The target is a Transposase DDE domain-containing protein from the PVC group.

Target sequence: MLPTRPRCFLDVYYTSTIKEKDSSMGNPILKRNALVKKLGQCSEFVRGSISSVCATCNRAHCICKRKPSRRAYRLTYKDSQQKTRIVYVPRSRLPRIRKMIANYARLRKLIEQLVETNIEVFKEEARR

Starting minibinder sequence: MLRELRRQERRAARQMRSRRARRQARRFFREMRRRYRRRGRIESLDELAEFIAGAYMEVLGESFLFLDDDSATIEMPDGSRFEIDMRELLQ

In silico complex, binder last:
Amino acid sequence: MLPTRPRCFLDVYYTSTIKEKDSSMGNPILKRNALVKKLGQCSEFVRGSISSVCATCNRAHCICKRKPSRRAYRLTYKDSQQKTRIVYVPRSRLPRIRKMIANYARLRKLIEQLVETNIEVFKEEARR
Amino acid sequence: MLRELRRQERRAARQMRSRRARRQARRFFREMRRRYRRRGRIESLDELAEFIAGAYMEVLGESFLFLDDDSATIEMPDGSRFEIDMRELLQ
Repeated sequence: MLPTRPRCFLDVYYTSTIKEKDSSMGNPILKRNALVKKLGQCSEFVRGSISSVCATCNRAHCICKRKPSRRAYRLTYKDSQQKTRIVYVPRSRLPRIRKMIANYARLRKLIEQLVETNIEVFKEEARR
Repeated sequence: MLRELRRQERRAARQMRSRRARRQARRFFREMRRRYRRRGRIESLDELAEFIAGAYMEVLGESFLFLDDDSATIEMPDGSRFEIDMRELLQ
């Protein structure tokens, strides 16, 4: 049974008398290490949004008198200079772009978990 | 605009890696000219970007369209690319 009580900022030594559960979830330094590993594995991501427009009038809510039969899809994102960019994406590539946007959401969650975990490490160190 | 569209069509055709991509590029510029004759004058880069997107959606649905402030780039399925100089079209 792994120890659940953290130690100093390195946290490699702790009392052997405490019965432990899953160490990666109870020890903030081990949790941090696991999150950093997951972060390094998250490489294909895009921050942006997908929207669709009528292929004839180019509006989200079609104003054509005939019913619109085709939708075009576009990725909107900001570049390194914070300028808004638009990329029209072929329908066959849409699943991949949506996956990359979802991966960005995963990346953001991992970063938030790291932020919270680092606060836990800081609190544990401050108790000492 | 029609003369500039023919000039840019020739430029784009030279940049295509395959006969199919070249045909698709020429078809795109033909659609641009068809739409321009029906619509008439385009007076701003924003209007021109929407105009380009419309022609792209009609004939190049398996390609990417990248829009910039004063240019548009189309990437064909075979990886060939051509740029549309939007300021030249608005001269």

All structures and binding effects here are computed rather than measured, and may be mistaken.

The first variant carries Asp68Trp in a binder loop and is expected to enhance affinity. Asp68 forms salt bridges with target Lys83 and Arg85, whereas the tryptophan only grazes target Tyr77 and Arg85. The binder's neighbouring Asp69 picks up the bridge to Arg85, which may offset the lost charge. This variant becomes the current lead.

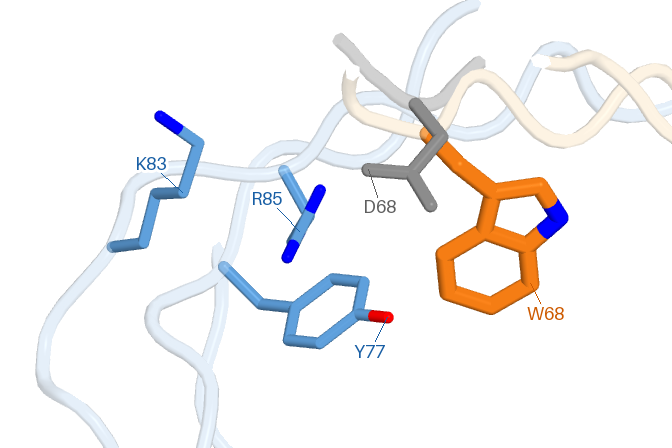
Asp68Trp beside target Tyr77, Lys83 and Arg85, with the old side chain gray, the new one orange and target residues blue. These views use one predicted model apiece and draw its polar contacts as dashes; the description keeps to bonds found in a majority of the models.

Next door, Asp69Gln is predicted to diminish binding. Salt bridges to target Lys83 and Arg85 give way to glancing contacts, suggesting that this basic patch prefers a carboxylate to a neutral amide. Asp69 stays.

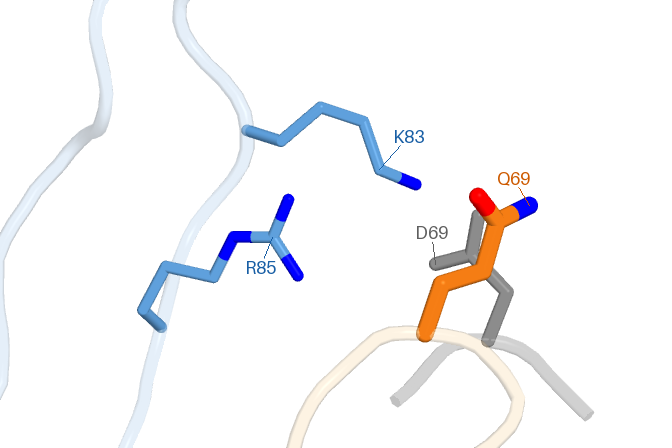
Asp69Gln with target Lys83 and Arg85.

For Glu50Gln, Leu65Trp and Asp69Gln together, the predicted effect is strongly negative. In the current lead, Glu50 brushes target Asn58, while Leu65, on the binder's first strand, packs against target Tyr88 and pairs with its backbone. The variant cannot be placed reliably on the target. Asp69Gln is already unfavorable alone and the bulky indole may add to the cost, but their shares cannot be separated.

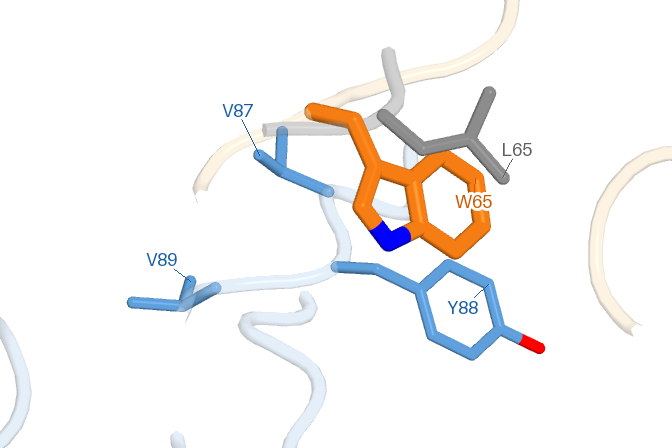
Leu65Trp, overlaid on the earlier design's pose, with target Val87, Tyr88 and Val89.

Phe66Leu, on the same strand, is expected to reduce affinity sharply. Both side chains rest on target Val87, but binder Leu67 loses its packing against target Tyr88, while binder Met57 gains contact with target Asn58. The ring may help seat the strand, though these shifts hardly explain so large a penalty.

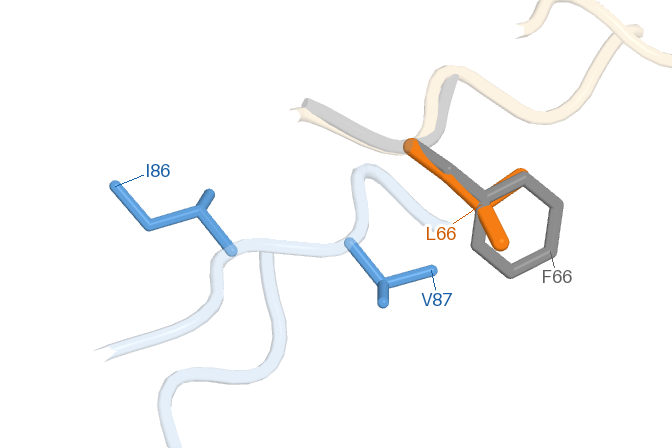
Phe66Leu with target Ile86 and Val87.

With Leu65Ile, predicted binding is greatly diminished. Leucine lies against target Tyr88, and its isomer yields no dependable model of the complex. Since both are hydrophobic, shape is the likely issue: isoleucine branches right beside the backbone that pairs with the target.

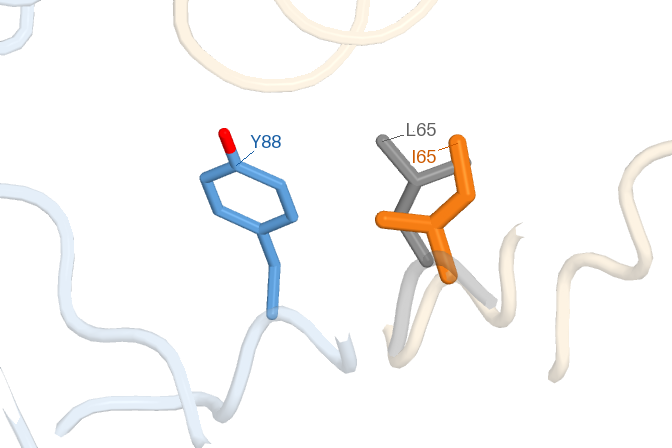
Leu65Ile with target Tyr88.

In the binder's third helix, Met57Ala leaves predicted affinity about the same. Methionine packs against target Ala55, Ala72 and Tyr88 and makes a backbone hydrogen bond to target Arg70. Alanine keeps only the Ala55 and Ala72 contacts, and binder Asp69 stops packing against target Lys83. The long side chain seems dispensable, but with nothing gained the current lead keeps Met57.

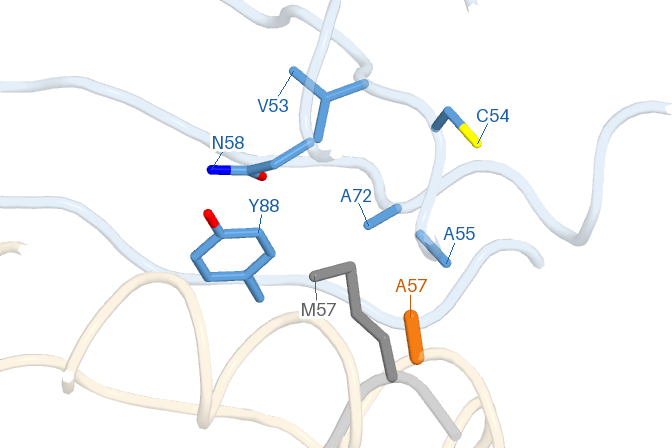
Met57Ala among target residues including Ala55, Ala72 and Tyr88.

The loop substitution Glu62Ile has a strongly negative predicted effect. Glu62 hydrogen-bonds to target Ser92, which an isoleucine side chain cannot do. That loss is a plausible cause, although the variant's position on the target is too uncertain to confirm it.

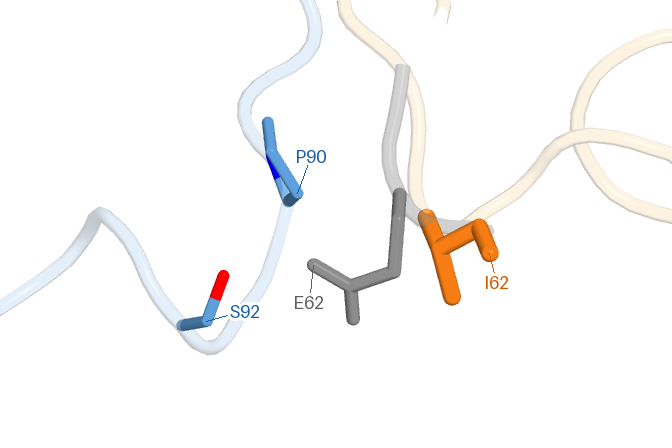
Glu62Ile with target Pro90 and Ser92.

Combining Ala53Gly, Tyr56Ile and Glu62Asp is expected to reduce affinity greatly. In the current lead, Ala53 and Tyr56 reach from the third helix to target Tyr88, and Glu62 meets target Ser92. No trustworthy complex emerges for the variant. Glycine could loosen the helix, isoleucine could fit poorly and aspartate could fall short, but none is tested alone.

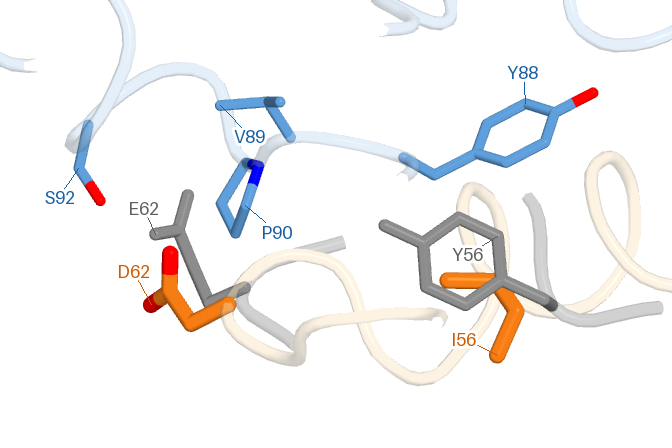
Glu62Asp and Tyr56Ile with target Tyr88, Val89, Pro90 and Ser92.

Ser63Pro, in the loop just before the first strand, is predicted to diminish binding severely. Serine only skims target Tyr88 and Pro90, so lost contacts explain little, and the variant has no reliable docked position. Proline may restrict the backbone in a way that misdirects the strand.

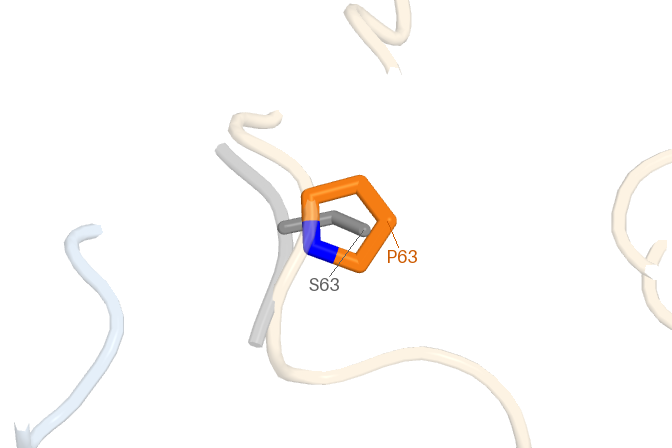
Ser63Pro, with no target residue near enough to draw.

For Phe66Val, the predicted effect is negative. Valine still packs against target Val87, but binder Phe64 loses its packing against target Arg93. As with leucine, removing the ring seems to unsettle a nearby contact. Size alone is not the explanation, since the smaller valine costs less.

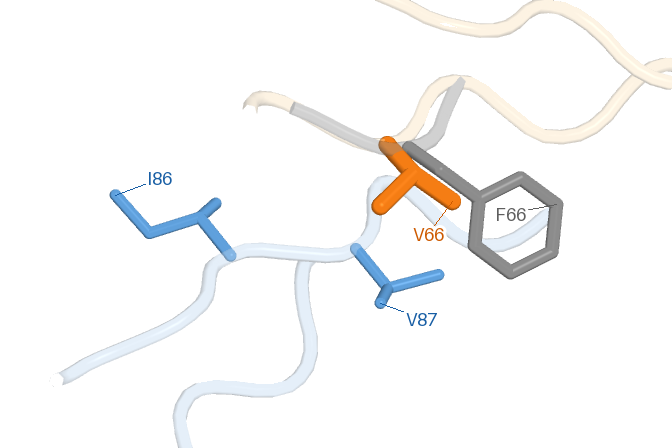
Phe66Val with target Ile86 and Val87.

Back in the third helix, Ala53Met is predicted to boost binding. Alanine reaches only target Tyr88, while methionine keeps that contact and extends to target Ala55 and Ala72. Its flexible, nonpolar chain probably fills space over these small residues. The current lead now carries Ala53Met and Asp68Trp.

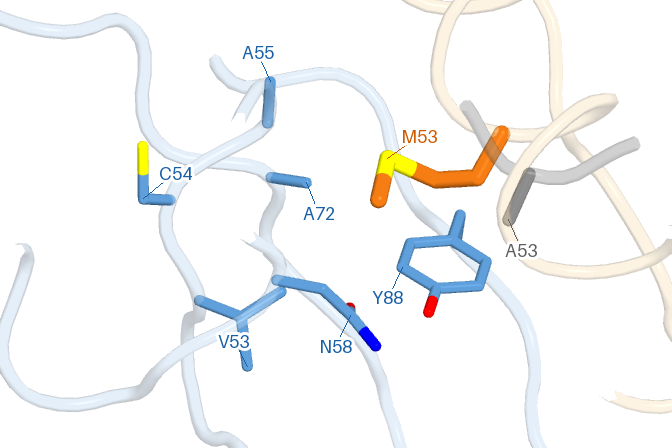
Ala53Met among target residues including Ala55, Ala72 and Tyr88.

The strand substitution Leu67Lys is expected to reduce affinity drastically. Leu67 pairs with the backbone of target Ile86 and packs against both Ile86 and Tyr88. The lysine variant cannot be positioned with confidence, perhaps because burying a charge on this hydrophobic surface is costly.

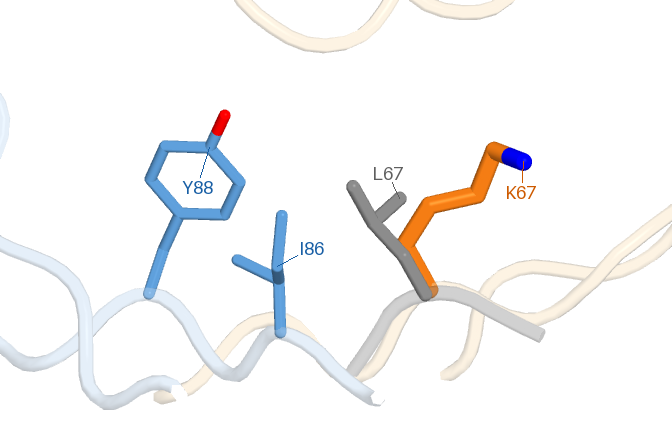
Leu67Lys with target Ile86 and Tyr88.

Together, Ser63Gly, Phe66His and Asp69Glu have a large negative predicted effect. The original residues respectively skim target Tyr88 and Pro90, cover Val87, and bridge to Lys83 and Arg85; the new contacts cannot be read reliably. A more polar ring at position 66 is a reasonable suspect given the earlier substitutions there, but a looser loop or longer acid could also contribute.

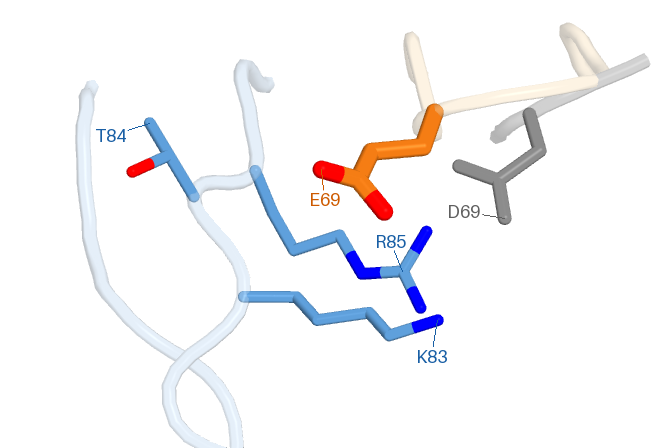
Asp69Glu with target Lys83, Thr84 and Arg85.

Met57Glu is predicted to diminish binding greatly. In the current lead, Met57 covers target Ala55 and Ala72 and keeps its backbone hydrogen bond to target Arg70, while glutamate leaves the binding mode unresolved. Because alanine is tolerated in an earlier background, the likely problem is charge against a nonpolar patch rather than the loss of methionine.

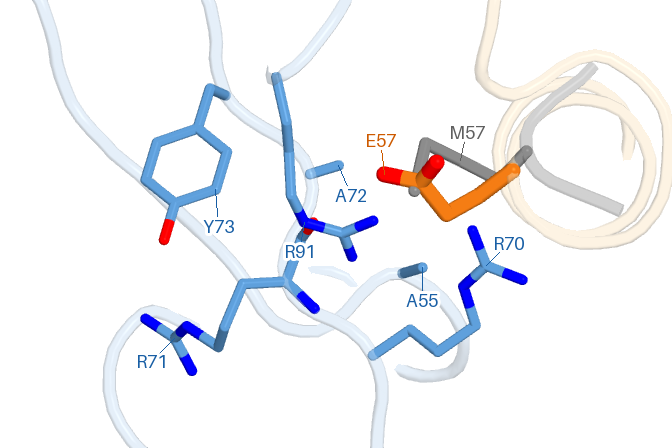
Met57Glu among target residues including Ala55, Arg70 and Ala72.

The combination of Glu50Asn, Tyr56Lys and Ser63Ala is expected to enhance affinity. Asn50 packs against and hydrogen-bonds to target Asn58, as Glu50 does by this stage, and Ala63 skims target Tyr88 and Pro90 as serine does. Tyr56 packs against target Tyr88 and hydrogen-bonds to its backbone, whereas Lys56 finds no lasting partner. Binder Glu58 also loses its salt bridge to target Arg70. These contacts do not explain the gain, and no single substitution can be credited. All three enter the current lead.

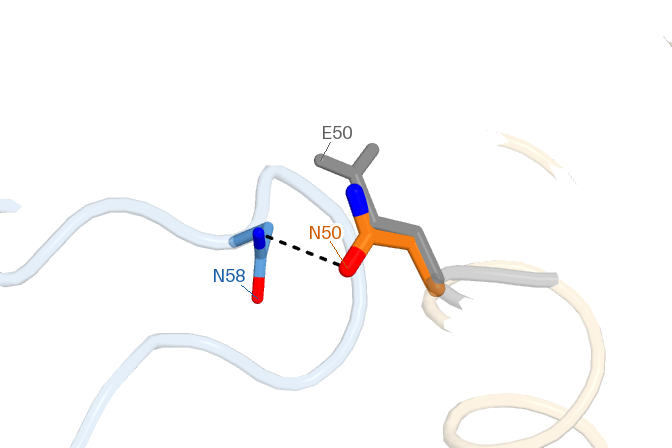
Glu50Asn with target Asn58.

With Leu65Pro, the predicted effect is strongly negative. Leu65 meets target Tyr88 through both backbone and side chain, and the variant gives no credible arrangement. Proline lacks an amide hydrogen and suits strands poorly, so it probably disrupts the pairing.

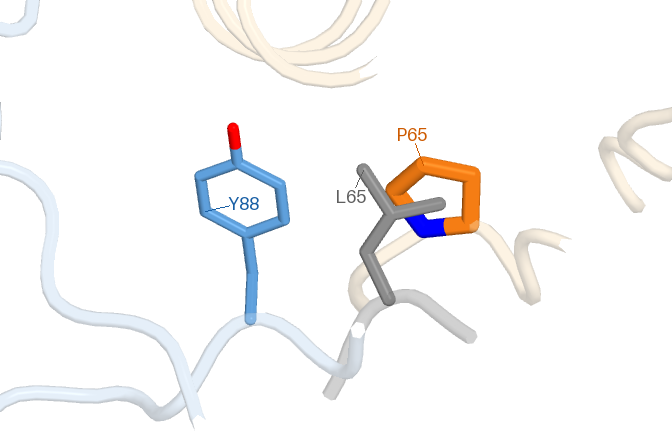
Leu65Pro with target Tyr88.

At the same position, Leu65His is expected to reduce affinity steeply. Histidine can in principle keep the backbone bond to target Tyr88, yet the modelled complex is again uncertain. Its flat, polar ring presumably cannot reproduce leucine's fit.

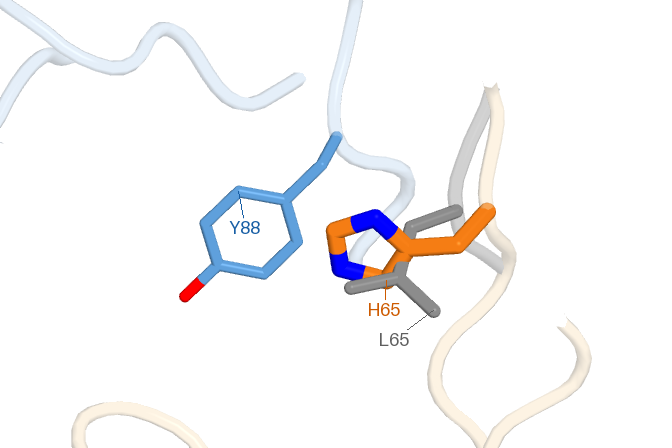
Leu65His with target Tyr88.

The best design overall carries Glu50Asn, Ala53Met, Tyr56Lys, Ser63Ala and Asp68Trp. It is predicted to bind far better than the starting design, and its interface is modelled with confidence.

Final sequence: MLRELRRQERRAARQMRSRRARRQARRFFREMRRRYRRRGRIESLDELANFIMGAKMEVLGEAFLFLWDDSATIEMPDGSRFEIDMRELLQ

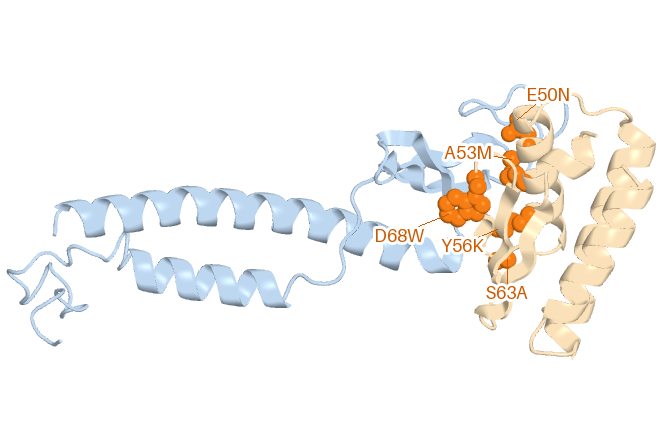
The final complex, with the target pale blue, the binder pale orange and side chains that differ from the start as orange spheres.

The predictions favor a binder strand that pairs with the backbone of target Ile86 and Tyr88 and presents well-fitted hydrophobic side chains: Leu65 against target Tyr88, Phe66 on Val87, and Leu67 across Ile86 and Tyr88. Binder Phe64, never varied, extends this surface to target Val89, Pro90 and Arg93. From the binder's helix, they favor methionine at 53 and a nonpolar residue at 57 over target Ala55 and Ala72.

Around that core, the preferred binder has Glu62 hydrogen-bonding to target Ser92, and Asp69, with Trp68 beside it, bridging to target Lys83 and Arg85. Binder Asn50, Lys56 and Ala63 are supported only as a set. The predictions argue against replacing the binder's Leu65 or Phe66, putting proline at 63, removing the acid at 62 or 69, and introducing charge onto the hydrophobic contacts at 57 or 67.